# Side-chain replacements in a minibinder against a carboxymuconolactone decarboxylase-like protein

The target is a carboxymuconolactone decarboxylase-like domain-containing protein from Actinomycetota, and the sequence shown may represent one domain of it. The site is a largely helical surface bordered by loops, which a 92-residue minibinder meets mainly through its first two helices.

Target sequence: MGTGHQRLDVNGVDREAYHAVLGMERYLAKSGLDPKLHELIKIRASQINGCAFCLDMHNRDARKAGEDQRRLDVLSAWREAPDLFTDPERAAVALTEAVTRIADEGVPDSVWSDVTAHFDEGGIVHLLMAIATINVWNRLAIATHQHLPDLPAPS

Starting binder sequence: LKGMSPEQKRIYRSLRAMDISFLYADLFAYSYEKMRALGLSKAQIAEVIDRAHDWFDSAMDNEFDRLIEMSEDEVVSLIENKLEELVREVMQ

Predicted complex (target, then binder):
Amino acid sequence: MGTGHQRLDVNGVDREAYHAVLGMERYLAKSGLDPKLHELIKIRASQINGCAFCLDMHNRDARKAGEDQRRLDVLSAWREAPDLFTDPERAAVALTEAVTRIADEGVPDSVWSDVTAHFDEGGIVHLLMAIATINVWNRLAIATHQHLPDLPAPS
Amino acid sequence: LKGMSPEQKRIYRSLRAMDISFLYADLFAYSYEKMRALGLSKAQIAEVIDRAHDWFDSAMDNEFDRLIEMSEDEVVSLIENKLEELVREVMQ
Repeated sequence: MGTGHQRLDVNGVDREAYHAVLGMERYLAKSGLDPKLHELIKIRASQINGCAFCLDMHNRDARKAGEDQRRLDVLSAWREAPDLFTDPERAAVALTEAVTRIADEGVPDSVWSDVTAHFDEGGIVHLLMAIATINVWNRLAIATHQHLPDLPAPS
Repeated sequence: LKGMSPEQKRIYRSLRAMDISFLYADLFAYSYEKMRALGLSKAQIAEVIDRAHDWFDSAMDNEFDRLIEMSEDEVVSLIENKLEELVREVMQ
């Protein structure tokens, strides 16, 4: 069962807020962004931001779609496991880290250069929008202390 | 949901709103390549996605209490069936 720690039911108070974020998801759905790469982006951003709700959801969804558990287990240390991620995946994950921590150093030129080596301009816009969108969800869930979903055997 | 306090119901509704939103987003993301494989153009895929999004927005507004009572498998089936319906309409 959930706790009394949740601060605010965003959708219950103002359903237009979720409508706005879902509009970003509509954009991404039309983009053709590889959903496997999209899940890596969502999980990595959620690891950095510490969003338990988003981590729980996106790791389960990636596994249901056939993602390798070992890749998920080591994603937070992807630089130490280069053989488990393709060059485009590593570029996108590095961009995810930089954009998520935007206040640290922005997006370093080396990160940007690596992204441009593997994605065209339209693809880069898709990556940036995917990163921005998951960061919105992370912030909403964290700020309101969103509870983890109940597992199949609730009390 | 029966027997829940008002606070418990509010927490549950909030959880389900985000769960169902993520489920919708994932199903649409994975549907793009399926639609390409069926021969839909980029413009046709955009139309299916836009119509499905409008339908989902309406369902979240008007049928939310029903949606949160459904199992995950039932929600998945509902969304997948709607996508298939829209694909058929756009291809005709």

Every structure and binding outcome described here is computed rather than measured. Each variant is made from, and compared with, the best design so far, called the template. Replacements always refer to binder residues.

## 1. S21D

Binder S21, in helix 1, rests against target L22. When S21D is put into the binder, predicted affinity for the target falls sharply. The variant cannot be placed reliably on the target, so its contacts are unknown. A likely cause is the cost of stripping water from a carboxylate beside a nonpolar leucine. The starting design remains the template.

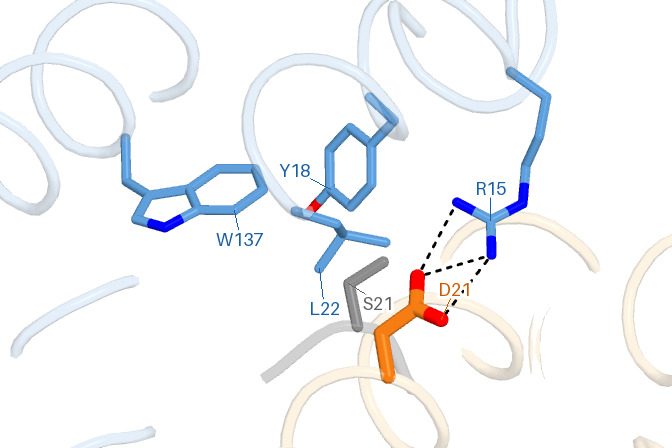
S21D near target Y18, L22 and W137, with the old side chain in gray, the new one in orange and target residues in blue. Only one of the repeated predictions is pictured each time, with dashes for its possible hydrogen bonds; the text follows the consensus of the predictions, so the two can differ.

## 2. L15M

Binder L15, in helix 1, touches target F53 and the loop residue P149. With L15M introduced, the computed affinity rises. Methionine keeps P149 but loses F53, while binder M18 loses target W137 and binder D19 loses target M57. An unbranched, flexible chain may fit the loop more comfortably, but the contacts do not explain the gain. L15M is carried forward.

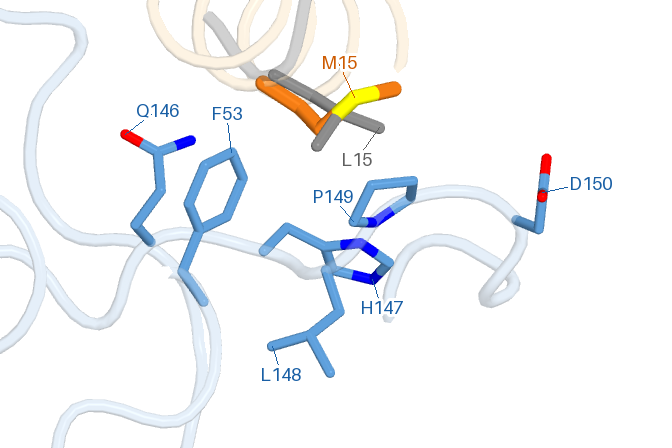
L15M with target F53, H147 and P149.

## 3. Y30E/Y32F

In helix 1, binder Y30 lies against target P35, E39 and A65, and binder Y32 against target K30 and G32. Due to Y30E/Y32F, the modelled interaction is severely undermined, and no dependable binding arrangement emerges. Exchanging a ring for a negative charge near target E39 is a plausible cause, although this variant alone cannot separate the replacements. Neither is kept.

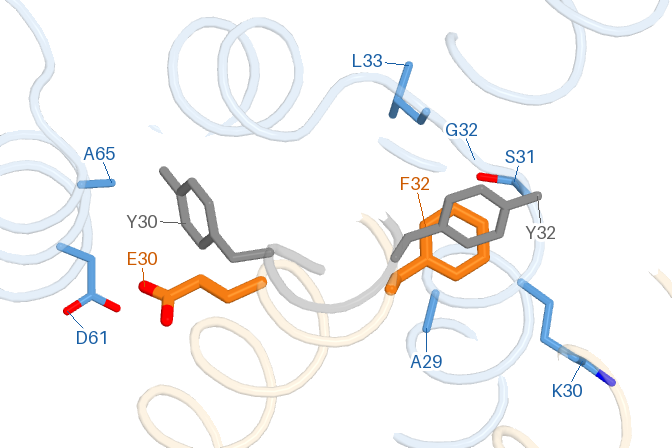
Y30E/Y32F overlaid on the template's pose, with target K30, G32 and A65.

## 4. Q8M/H53Q

Binder Q8, in helix 1, only grazes target A153, while binder H53, in helix 2, sits against target L22 and R26. By the model's reckoning, the Q8M/H53Q variant is a much weaker binder than the template, and its position on the target is uncertain. Losing the flat ring at position 53 may remove useful packing, but neither replacement is tested alone. The template stands.

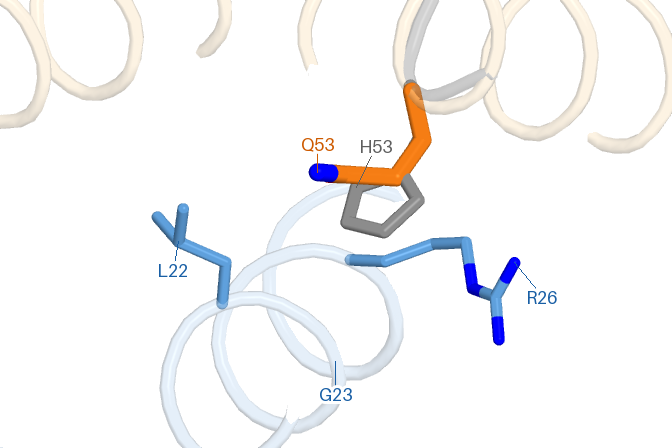
H53Q overlaid on the template's pose, with target L22, G23 and R26.

## 5. I49F

Binder I49, in helix 2, fits against target A29 and K30. When I49F is put into the binder, expected affinity drops steeply. The prediction settles on no trustworthy complex. The larger, rigid ring probably lacks room where the binder and target helices approach each other. I49 is retained.

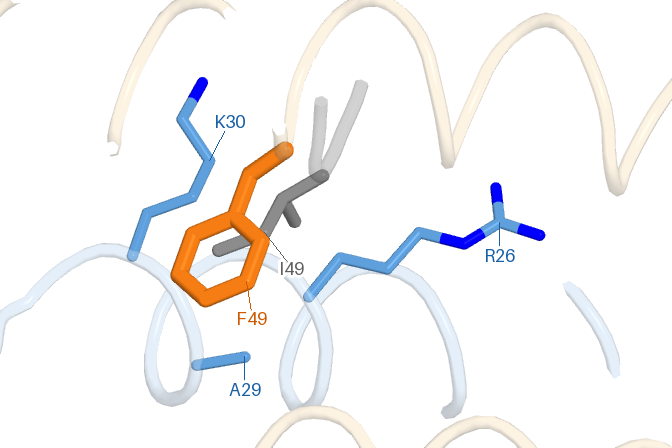
I49F with target R26, A29 and K30.

## 6. D19Q

Binder D19, in helix 1, makes only marginal contact with target F53, M57, R60 and P149. With D19Q introduced, predicted affinity increases. Glutamine packs against target M57 and binder M18 regains target W137, although binder S14 loses a backbone hydrogen bond to target Q146. A longer, neutral side chain presumably suits this largely nonpolar patch better than a short acid. D19Q joins L15M in the template.

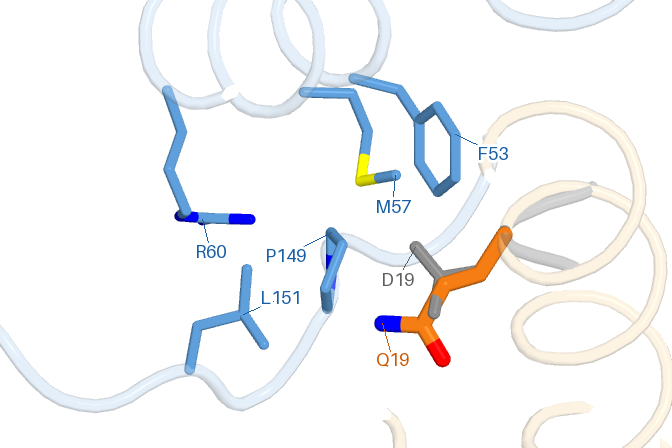
D19Q with target F53, M57, R60 and P149.

## 7. R10Y/F22N

In helix 1, binder R10 touches target D9, and binder F22 occupies a pocket formed by target F53, C54, M57, H58 and W137. Due to R10Y/F22N, the computed interaction is greatly weakened, leaving no reliable picture of the contacts. A small, polar asparagine probably fills this hydrophobic pocket poorly, though losing arginine beside an acid may also contribute. Both replacements are discarded.

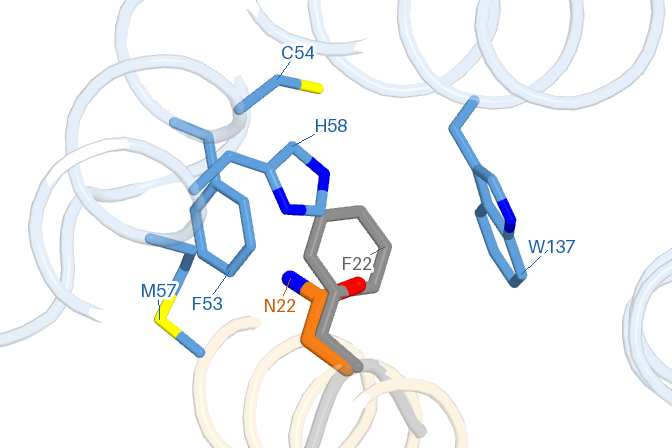
F22N overlaid on the template's pose, with target F53, C54, M57, H58 and W137.

## 8. I11V

Binder I11, in helix 1, contacts the target loop residues Q6 and H147. By the model's reckoning, the I11V variant binds about as well as the template. Valine keeps both partners and also touches target T3, suggesting that the extra carbon of isoleucine contributes little. The template keeps I11.

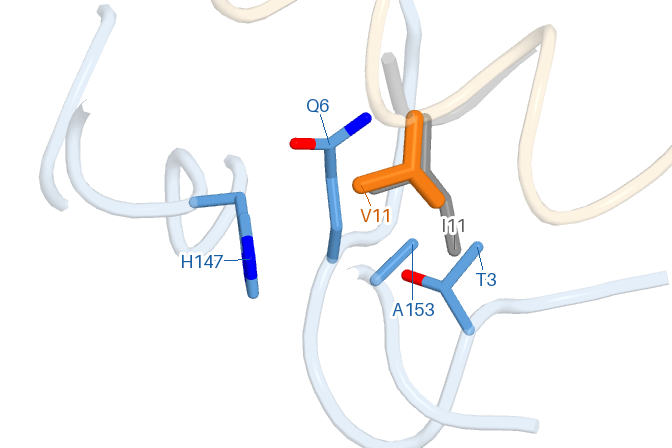
I11V with target T3, Q6 and H147.

## 9. Y32F

Binder Y32 lies across target K30 and G32. When Y32F alone is put into the binder, predicted affinity holds. Phenylalanine makes the same contacts, so the hydroxyl appears dispensable. This points to Y30E as the likelier source of the loss in variant 3. Y32F is not adopted.

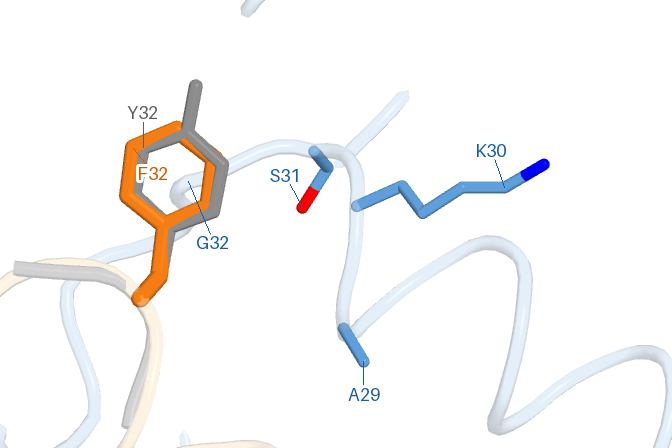
Y32F with target K30, S31 and G32.

## 10. I11V/D26S

Binder I11 touches target Q6 and H147. Binder D26, also in helix 1, contacts target D61 and lies close to the negative charges of both that residue and target E39. With I11V/D26S introduced, modelled affinity stays about level. Valine again adds target T3, serine only brushes the two acids, and binder D57 loses target H19. The changes could be individually neutral or could offset each other. Neither is carried forward.

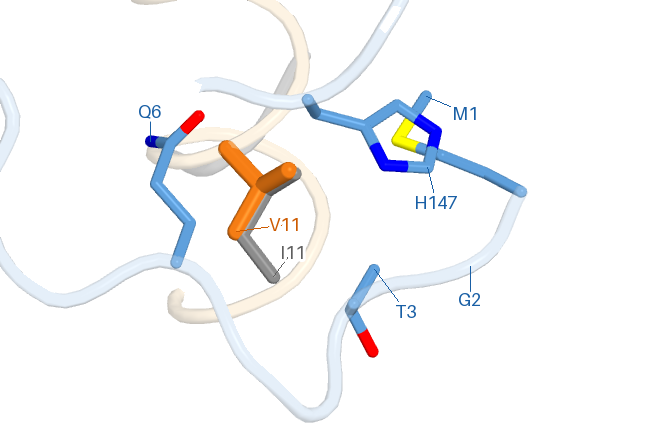
I11V with target T3, Q6 and H147.

## 11. D26S

Binder D26, next to target E39 and D61, is now replaced by itself. Under D26S, the predicted interaction is essentially undisturbed. Serine removes the meeting of like charges but hardly reaches either acid, so lost packing may cancel the relief from repulsion. The template is unchanged.

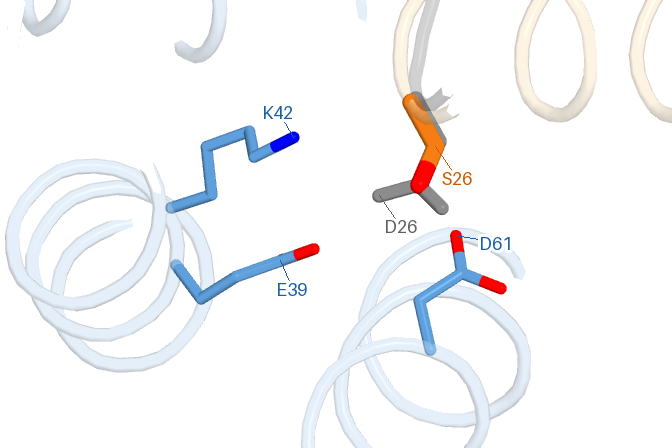
D26S with target E39, K42 and D61.

## 12. K9R/I11V

Binder K9, in helix 1, has no persistent target contact, while binder I11 meets target Q6 and H147. By the model's reckoning, the K9R/I11V variant is on a par with the template. Arginine likewise finds no lasting partner, and valine keeps both contacts. Conserving charge at one position and branched hydrophobic character at the other probably changes little. Neither replacement is kept.

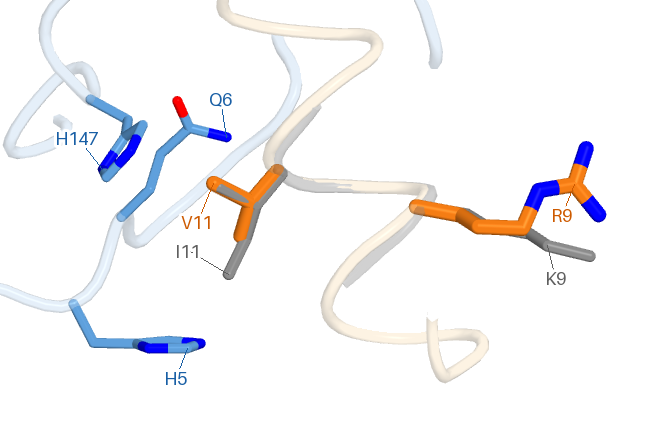
K9R/I11V with target H5, Q6 and H147.

## 13. M18Y/E72Y

Binder M18, in helix 1, nestles among target Y18, F53, W137, A141 and Q146. Binder E72, in helix 3, has no consistent partner in this template. When M18Y/E72Y is put into the binder, computed affinity falls. The tyrosine at 18 keeps the same neighbors and hydrogen bonds to the backbone of target W137 and A141, while that at 72 hydrogen bonds to target D61. These added bonds do not explain the loss. A rigid ring may strain the pocket, but the two effects are not separated. The template stands.

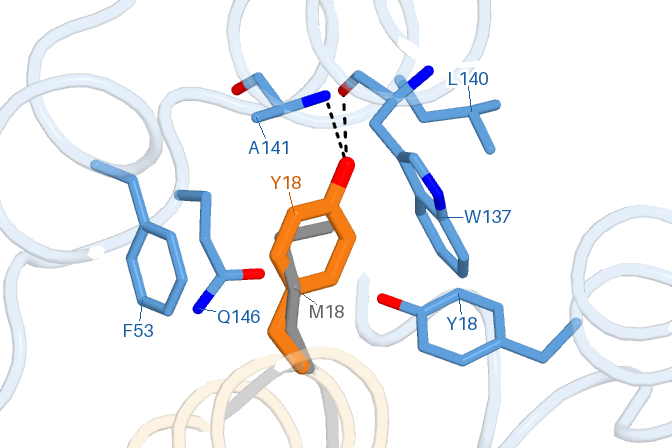
M18Y with target Y18, F53, W137, A141 and Q146.

## 14. H53F

Binder H53 rests on target L22 and R26. With H53F introduced, expected affinity holds steady. The new ring lies against target E25 and R26, and that arginine gains salt bridges with binder D54 and D57 and a backbone hydrogen bond with binder D50. Meanwhile, binder D26, F56 and D57 lose their packing against target D61, L22 and H19, respectively. Gains and losses seem to balance, and either ring appears to serve. H53 is retained.

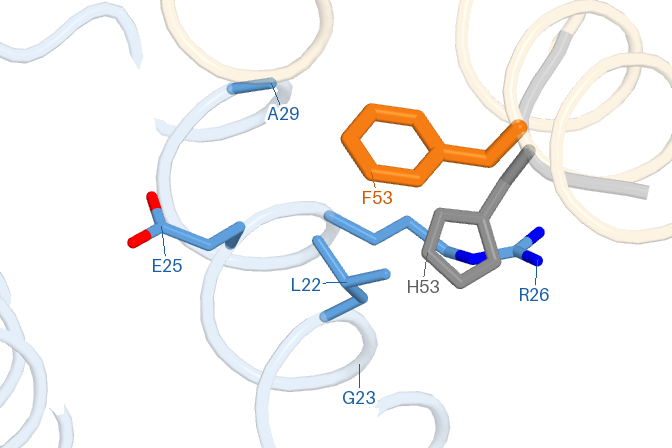
H53F with target L22, E25 and R26.

## 15. F28A/D57I

Binder F28, in helix 1, lightly touches target A29, and binder D57, in helix 2, contacts target H19. Due to F28A/D57I, the predicted interaction is reinforced. Alanine remains marginal to A29, whereas isoleucine reaches both H19 and target L22. Binder A17 gains target Y18, and binder E33 comes near the like-charged target D34. Added hydrophobic cover over L22 is a plausible explanation, though neither replacement is isolated. Both enter the template.

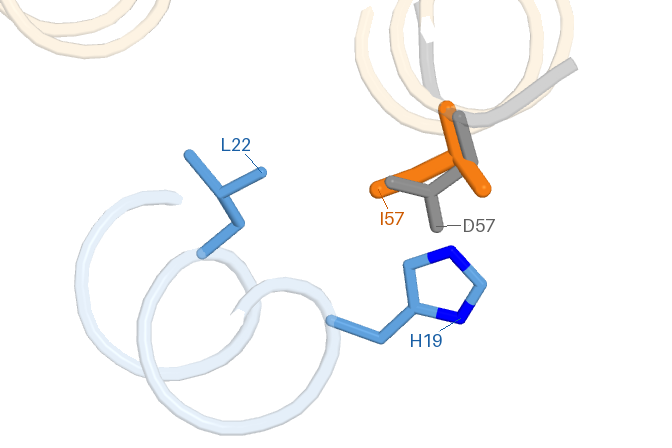
D57I with target H19 and L22.

## 16. Q8E

In this template, binder Q8 lies against target A153, near the target's C-terminus. By the model's reckoning, the Q8E variant is about as good a binder as the template. Glutamate only skims target P154, suggesting that this peripheral contact matters little. Q8 stays.

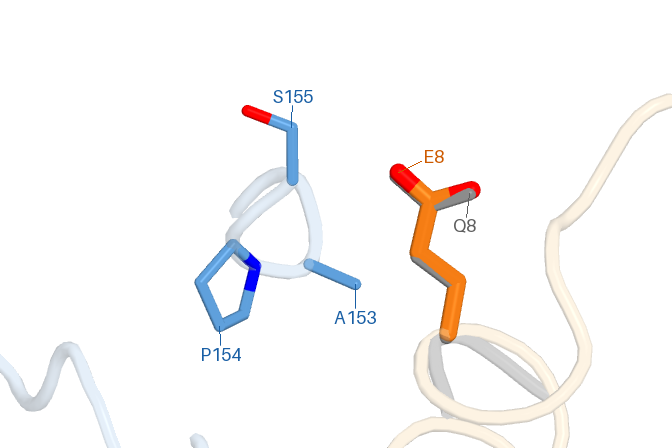
Q8E with target A153, P154 and S155.

## 17. F22M

Binder F22 sits among target F53, C54, M57, H58 and W137. When F22M is put into the binder, predicted affinity is about the same. Methionine keeps all these partners. Binder E7 gains a hydrogen bond to target H5, binder M18 and S21 gain target L140 and L22, respectively, and binder A17 loses target Y18. The pocket seems to need hydrophobic bulk more than aromaticity. F22M is not adopted.

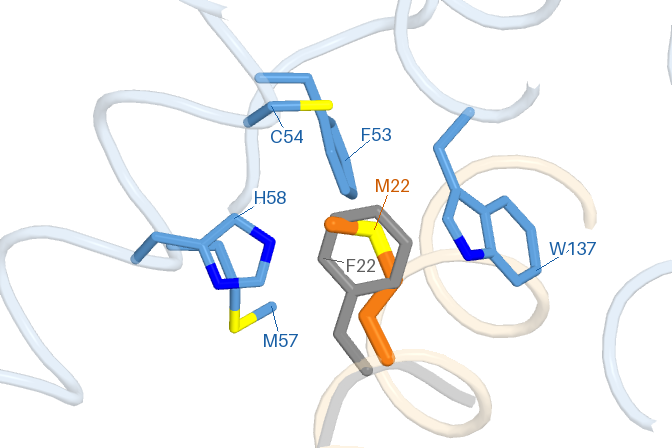
F22M with target F53, C54, M57, H58 and W137.

## Final design and interface preferences

The best design overall carries L15M/D19Q/F28A/D57I. It is predicted to bind far better than the starting design, and its interface is modelled with confidence.

Final binder sequence: LKGMSPEQKRIYRSMRAMQISFLYADLAAYSYEKMRALGLSKAQIAEVIDRAHDWFISAMDNEFDRLIEMSEDEVVSLIENKLEELVREVMQ

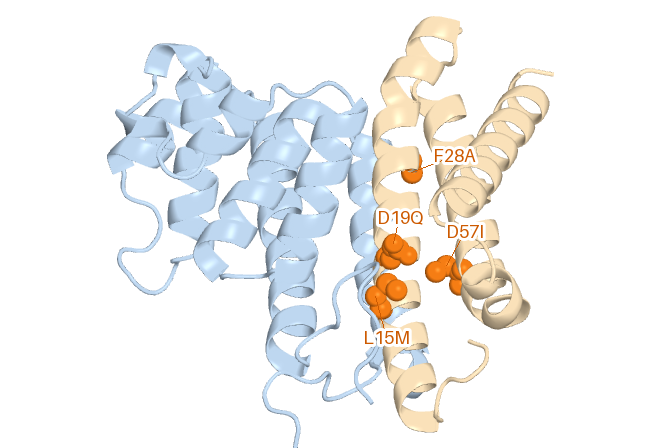
The final complex, with the target in pale blue, the binder in pale orange and the L15M/D19Q/F28A/D57I side chains as orange spheres.

The predictions favor a hydrophobic core in which binder positions 18 and 22 engage the surface around target F53 and W137, with methionine at 18 and phenylalanine or methionine at 22. Beside this core, they prefer methionine at 15, facing target P149, and neutral glutamine at 19, facing target M57. Along the target stretch from H19 to G32, they favor isoleucine at binder position 49, accept either tested ring at 32 and 53, and prefer isoleucine at 57 together with alanine at 28. Binder positions 8, 9, 11 and 26 tolerate the modest changes Q8E, K9R, I11V and D26S without predicted gain.

The predictions argue most directly against aspartate at binder position 21 and phenylalanine at 49. Paired replacements also cast suspicion on glutamate at 30 and, less firmly, on asparagine at 22, glutamine at 53 and tyrosine at 18. Overall, they favor uncharged side chains of fitting size on the target's nonpolar patches, while extra hydrogen bonds or salt bridges do not by themselves signal a better design.